Design review of a minibinder against a Hamadaea STAS domain-containing protein

The target is a STAS domain-containing protein from Hamadaea, or possibly one domain of it: MLTVEISGDAAVTRVALAGELDLDSKALLAQAVLEAPAKVVELDLAALTYCDSAGIGALVTAQREARDDGRALYLVNVGGMVQTILQVSGVLTELTRRA

The starting minibinder is: SEEEEEEYLEGIKNFILKVAEYIKEKENEISEKEKEELKEELFRVVRKAGKYLPKEKPEKLKEIFEKFVKGEISYEEFEKLVKEVFSQ

Folding the sequences together gives this model.
Amino acid sequence: MLTVEISGDAAVTRVALAGELDLDSKALLAQAVLEAPAKVVELDLAALTYCDSAGIGALVTAQREARDDGRALYLVNVGGMVQTILQVSGVLTELTRRA
Amino acid sequence: SEEEEEEYLEGIKNFILKVAEYIKEKENEISEKEKEELKEELFRVVRKAGKYLPKEKPEKLKEIFEKFVKGEISYEEFEKLVKEVFSQ
């Protein structure tokens, strides 16, 4: 199960992810990013406990689509097993790059 | 759809193989606790993917993961066995 909390201000939208990002929950991430109003979107992974290849794909897609739309999207508070999984998959550096 | 499920399962297979390759490459740098945590992550991956696999395959994958983490089979044997499970 994934829960998504949106906060922030006019300059930065914070999208906090809690729980599991997988094939079943990735649509919640996509919807939250579409609804985020700011030009900068920070995906906060502090409470994310699980991420697999479907979840990684959703993160990569979200960043690419934001960039295509003239927006910046990157991860913050990446740690633990999720950090290891993103590192092993070769996407950690790109997903954490700020603009 | 069947195409979306096939793409998902292909991604899961490749993900499993990448994690195992990491364990092999970092053998001298990661602790036994870290190897156990990576094994448990692979079990979670199999549990979630199990909805899309024939019922016997999740247990077969778990057995293969256990043998690999214990050092009973090489990465090359692990890769072969995992690919066989996903090709059936």

Nothing here comes from a binding experiment; structures and outcomes alike are computed.

The first mutant changes binder G to L at position 11, F to A at 15 and E to S at 41. Initially, the G11 backbone hydrogen-bonds to target S53, F15 rests on target D52, S53, I56 and I85, and E41 lies against target Y50, M81 and I85. At a quick pass, the set seems neutral for predicted binding. The binder docks differently, against target A27, Q31, L34 and P37, so the tie says little about the original site. The starting design remains the incumbent.

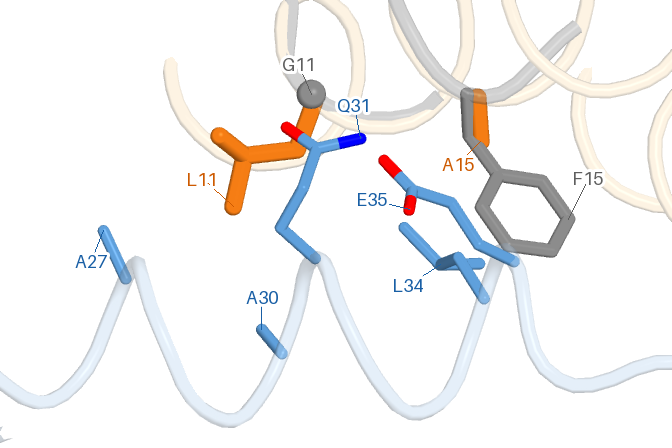
F to A at 15 and G to L at 11, with the old binder overlaid on the new pose, old side chains gray, new ones orange and target A27, Q31 and L34 blue. Dashes in these pictures mark polar contacts in a single prediction; the text follows the consensus of the predictions, so the two can differ.

The next mutant changes I to K at 12, Y to I at 22 and E to D at 41. I12 touches target D52, Y22 covers target T84 and V88, and E41 meets target Y50, M81 and I85. Against the target, this form is predicted to perform far worse than the incumbent. No reliable docking emerges, so contacts cannot explain the loss.

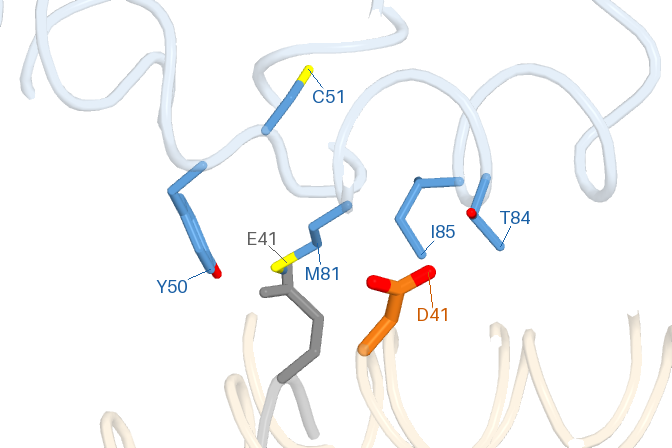
E to D at 41, beside target Y50, M81 and I85.

In the binder's second helix, L to I at 38 and E to G at 41 alter two residues that lean on target M81. In simulations, this variant binds far less favorably than the incumbent. Both new residues only graze M81, and position 41 loses target Y50 and I85. The lost packing, perhaps with glycine loosening the helix, probably outweighs new contacts from binder E4 and Y8.

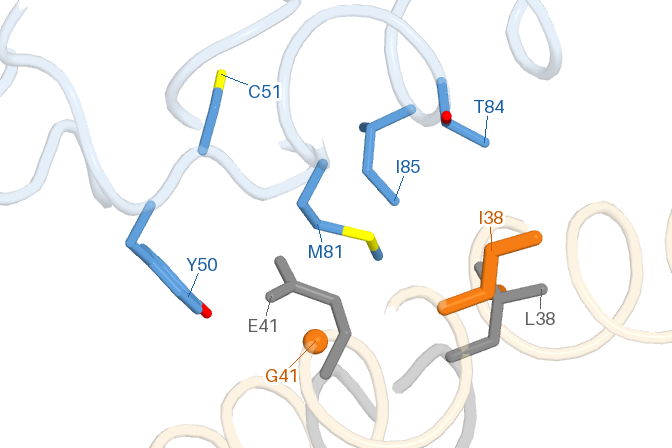
E to G at 41 and L to I at 38, near target Y50, M81, T84 and I85.

G to T at 11 comes with K to F at 48. G11 bonds to target S53, while K48 lies on target Y50 and forms salt bridges with target E20 and D22. The pair seems to hurt predicted binding badly. T11 still bonds to S53 and F48 packs against E20 and Y50, but the salt bridges vanish. Either the lost charge or the added bulk at 11 could be responsible.

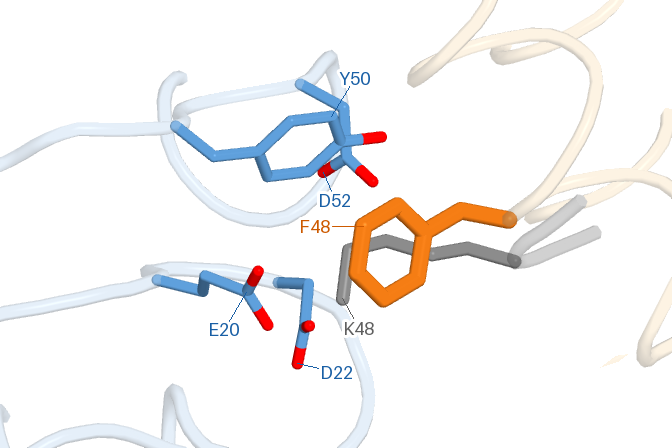
K to F at 48, facing target E20, D22 and Y50.

Another mutant combines Y to W at 8, E to D at 41 and K to R at 51. Y8 contacts target L23 and A54, E41 sits on the patch around target M81, and K51 pairs with target D24. This form is expected to perform far worse than the incumbent. Its placement on the target is too uncertain to single out a cause.

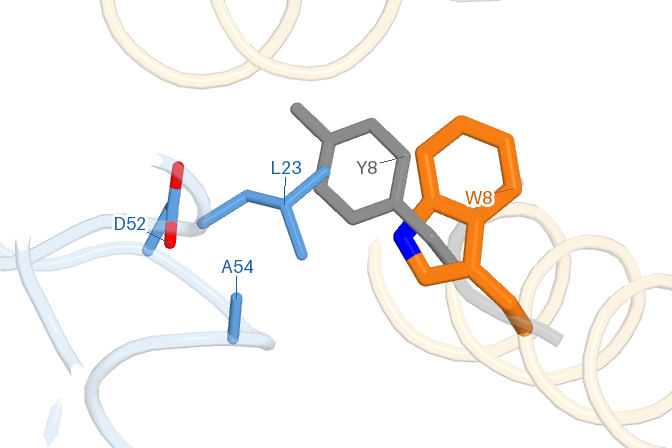
Y to W at 8, beside target L23, D52 and A54.

Next are G to R at 11, Y to M at 22 and E to V at 41, replacing the bond donor or acceptor facing target S53, the ring over target T84 and V88, and a side chain on target Y50, M81 and I85. The simulated variant binds far less favorably than the incumbent. R11 hardly meets S53, M22 loses T84, V41 loses Y50, and binder K51 parts from target D24. These scattered losses plausibly add up.

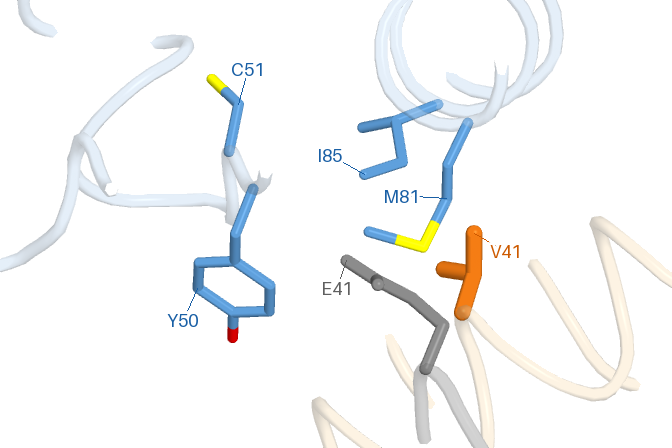
E to V at 41, among target Y50, M81 and I85.

E to Y at 4 is paired with Y to V at 52. Binder E4 has no stable contact, and binder Y52 rests on target L23. On a quick look, predicted binding suffers greatly. Neither new residue holds a contact. Valine is probably too short to cover L23, although an effect from position 4 cannot be excluded.

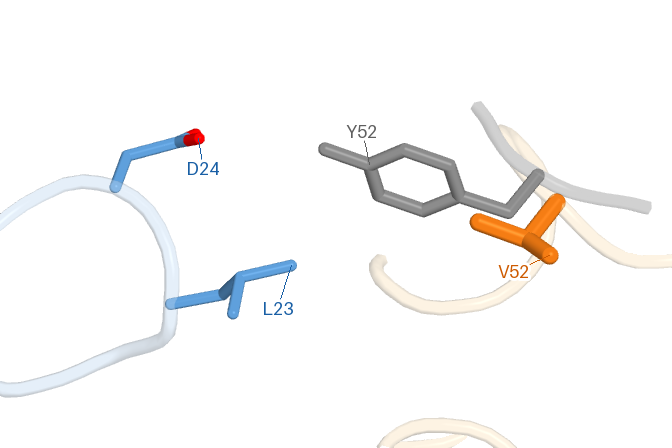
Y to V at 52, near target L23 and D24.

The following mutant changes E to K at 27, a loop position with no lasting target contact, and E to Y at 41, over target Y50, M81 and I85. Against the target, it is predicted to perform better than the incumbent. Y41 keeps that packing and adds a hydrogen bond to the backbone of target C51, while binder E37 settles on M81 and binder K48 on target E20. An aromatic ring with a polar tip likely suits this hydrophobic patch better than a carboxylate, though neither mutation is tested alone. Both carry forward in the new incumbent.

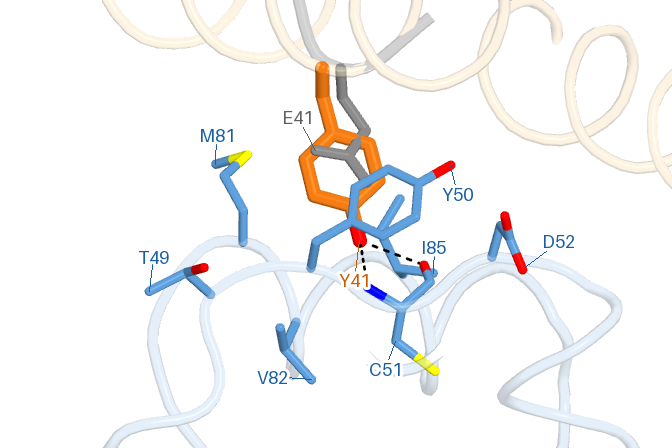
E to Y at 41, with target Y50, C51, M81 and I85.

On that background come I to K at 12 and K to R at 18. I12 lies against target D52, and K18 brushes target V88 and S89. In simulations, the variant binds far less favorably than the incumbent. K12 gains a salt bridge to D52 and R18 bonds to the V88 backbone, yet binder G11 loses its bond to target S53. The new polar contacts may come at the cost of the first helix's close seating.

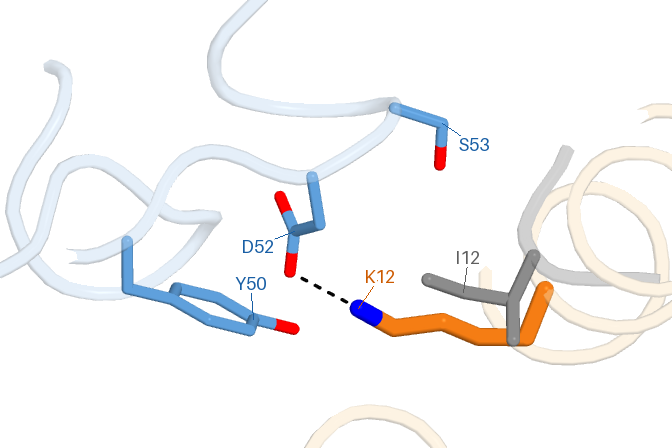
I to K at 12, beside target Y50, D52 and S53.

E to R at 37 and L to F at 38 change neighbors that both touch target M81. At first pass, they seem neutral for computed binding. F38 reaches target T84 as well as M81, while R37 nearly lets go, so gain and loss may cancel. The incumbent stays.

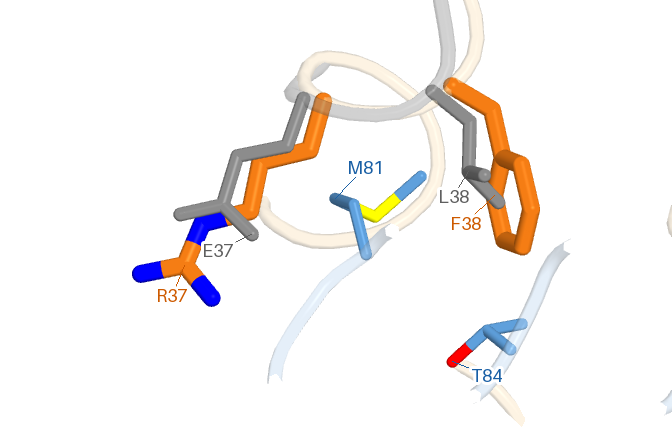
L to F at 38 and E to R at 37, by target M81 and T84.

The next mutant changes F to T at 15, Y to N at 22 and Y to D at 41. These rings cover target residues including I56, T84, I85 and V88, and Y41 bonds to target C51. The form is predicted to perform far worse than the incumbent. T15 makes only glancing contact, N22 keeps just V88, and D41 just target M81, which binder E37 and L38 release. Uncovering so much hydrophobic surface is the likely cost.

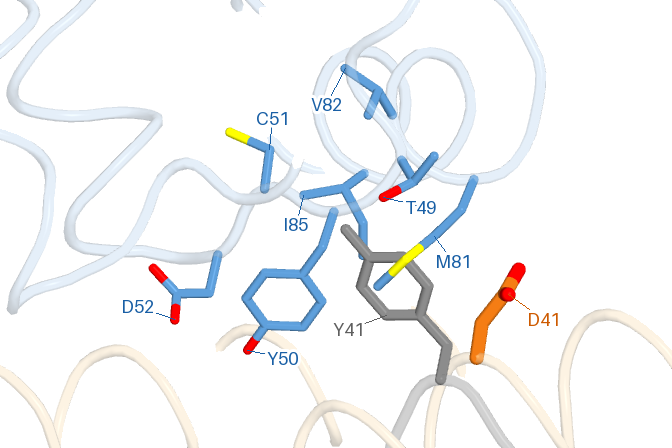
Y to D at 41, with target Y50, C51, M81 and I85.

I to K at 12 returns, now with R to Y at 44. I12 touches target D52, while R44 forms a salt bridge with target E20, bonds to the target T49 backbone and lies on target Y50. The modelled variant binds far less favorably than the incumbent. Y44 retains E20 and Y50 but loses the charge pairing and the T49 bond. K12 again pairs with D52 as binder G11 loses its bond to target S53, suggesting that lysine here unsettles the first helix.

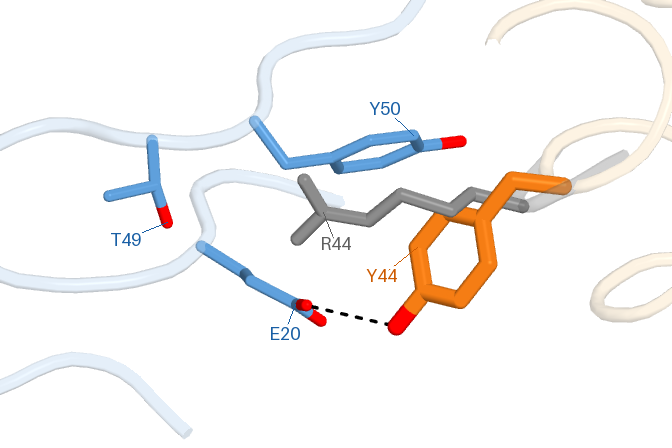
R to Y at 44, facing target E20, T49 and Y50.

F to L at 15, Y to Q at 22 and K to L at 48 arrive together. F15 spans target D52, S53, I56 and I85, Y22 covers target T84 and V88, and K48 pairs with target E20 and D22. Predicted binding seems about unchanged, and the incumbent stays. L15 keeps only D52, Q22 only V88, and L48 packs without salt bridges. New contacts from binder E4 to target L23 and binder Y8 to D52 may compensate, so charge at 48 appears dispensable in this setting.

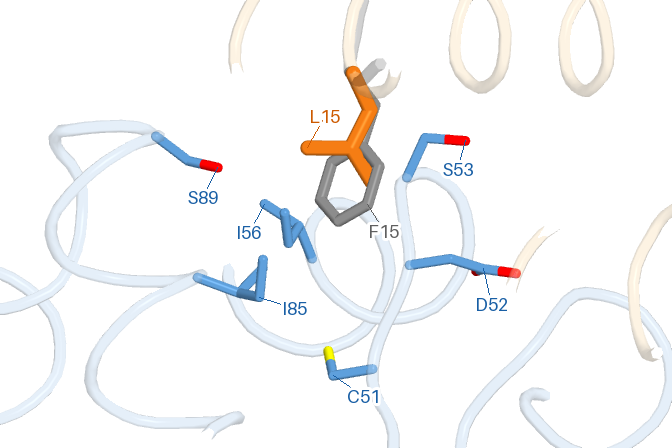
F to L at 15, near target D52, S53, I56 and I85.

F to L at 15 is then combined with L to I at 42 and F to T at 78. F15 has the same partners as before, while L42 and the fourth helix's F78 make no persistent target contact. Against the target, this form is predicted to perform better than the incumbent. L15 touches only target D52, binder E4 gains target L23, and binder G11 loses its bond to target S53. These contacts do not readily explain the gain; I42 and T78 stay off the interface and might adjust the binder's own packing. All three mutations pass into the new incumbent.

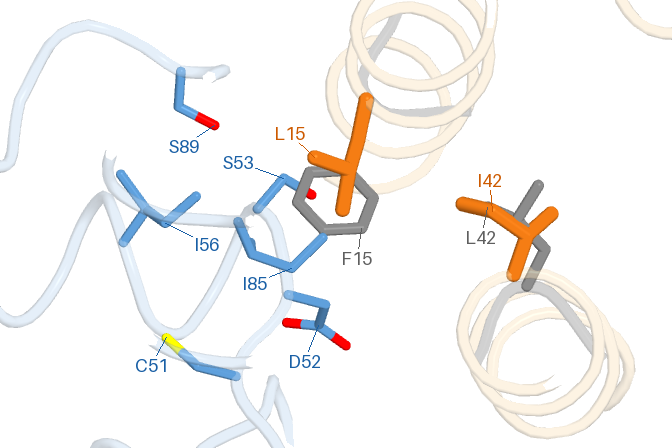
F to L at 15 and L to I at 42, with target D52, S53, I56 and I85.

Next come G to Y at 11, Y to T at 22 and L to N at 38. G11 now only skims target S53, Y22 covers target T84 and V88, and L38 meets target M81. In simulations, the variant binds far less favorably than the incumbent. Y11 makes a backbone bond to S53 while binder I12 loses its own, T22 gives up T84, and N38 scarcely reaches M81. Thinner hydrophobic packing and crowding at 11 may both contribute.

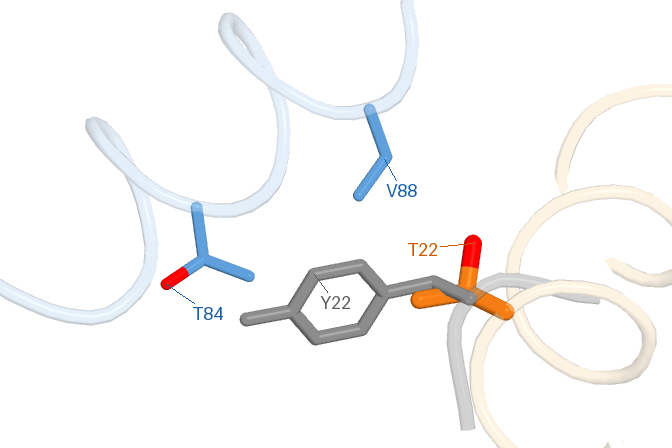
Y to T at 22, beside target T84 and V88.

Along the first helix, a mutant changes E to A at 4, Y to I at 8 and G to N at 11. E4 touches target L23 and pairs with target K26, Y8 covers L23 and target A54, and G11 lies near target S53. A quick pass predicts a large loss of binding. A4 disengages and I8 only brushes L23. N11 bonds to S53 through the backbone, but binder I12 loses both S53 and target D52. Smaller side chains at 4 and 8 and a larger one at 11 probably unseat this stretch.

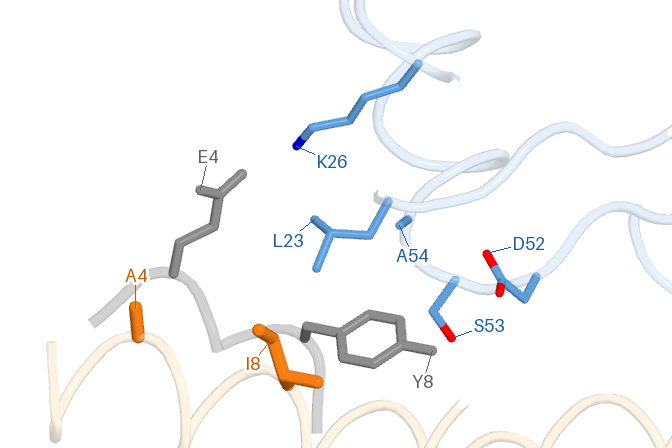
Y to I at 8 and E to A at 4, near target L23, K26 and A54.

E to Q at 37 and L to W at 38 revisit the binder's neighboring contacts with target M81. This form is predicted to perform on a par with the incumbent, which stays. W38 spreads across target M81, T84 and I85, but Q37 makes little contact, binder E4 and I12 lose packing, and binder R44 loses its bond to the target T49 backbone. The broader local fit seems offset elsewhere.

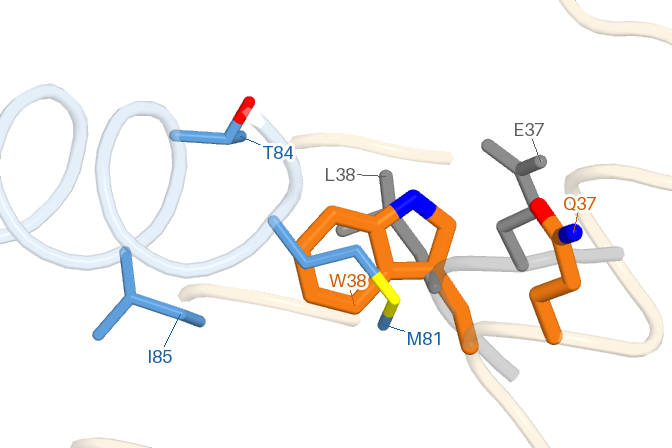
L to W at 38 and E to Q at 37, by target M81, T84 and I85.

The best design overall carries F to L at 15, E to K at 27, E to Y at 41, L to I at 42 and F to T at 78. Its interface is modelled with confidence, and it is predicted to bind far better than the start.

Its sequence is: SEEEEEEYLEGIKNLILKVAEYIKEKKNEISEKEKEELKEYIFRVVRKAGKYLPKEKPEKLKEIFEKFVKGEISYEETEKLVKEVFSQ

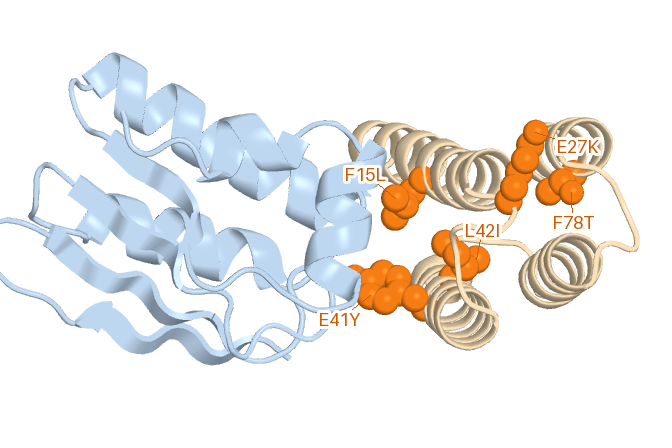
The whole final complex, with the target pale blue, the binder pale orange and side chains that differ from the start as orange spheres.

The predictions favor a binder that covers target Y50, M81 and I85, with tyrosine at 41 also bonding to the target C51 backbone. Binder E37, V45 and a hydrophobic residue at 38 surround it, and mutants with F or W at 38 hold level. Binder Y22 covers target T84 and V88, while binder E4, Y8 and Y52 gather around target L23, with E4 also pairing with target K26. Basic residues at binder 44, 48 and 51 complement target E20, D22 and D24, although one mutant tolerates L48 together with Q22. Near target D52 and S53, the favored arrangement is glycine at 11, isoleucine at 12 and leucine at 15, the last accompanied by I42 and T78.

At this site, the predictions disfavor designs with D, G or V at 41, lysine at 12, tyrosine at 44, a side chain added at 11, or smaller residues at 8 and 52. Every mutant combines mutations, so these preferences are inferred from combinations and none is established for a single position.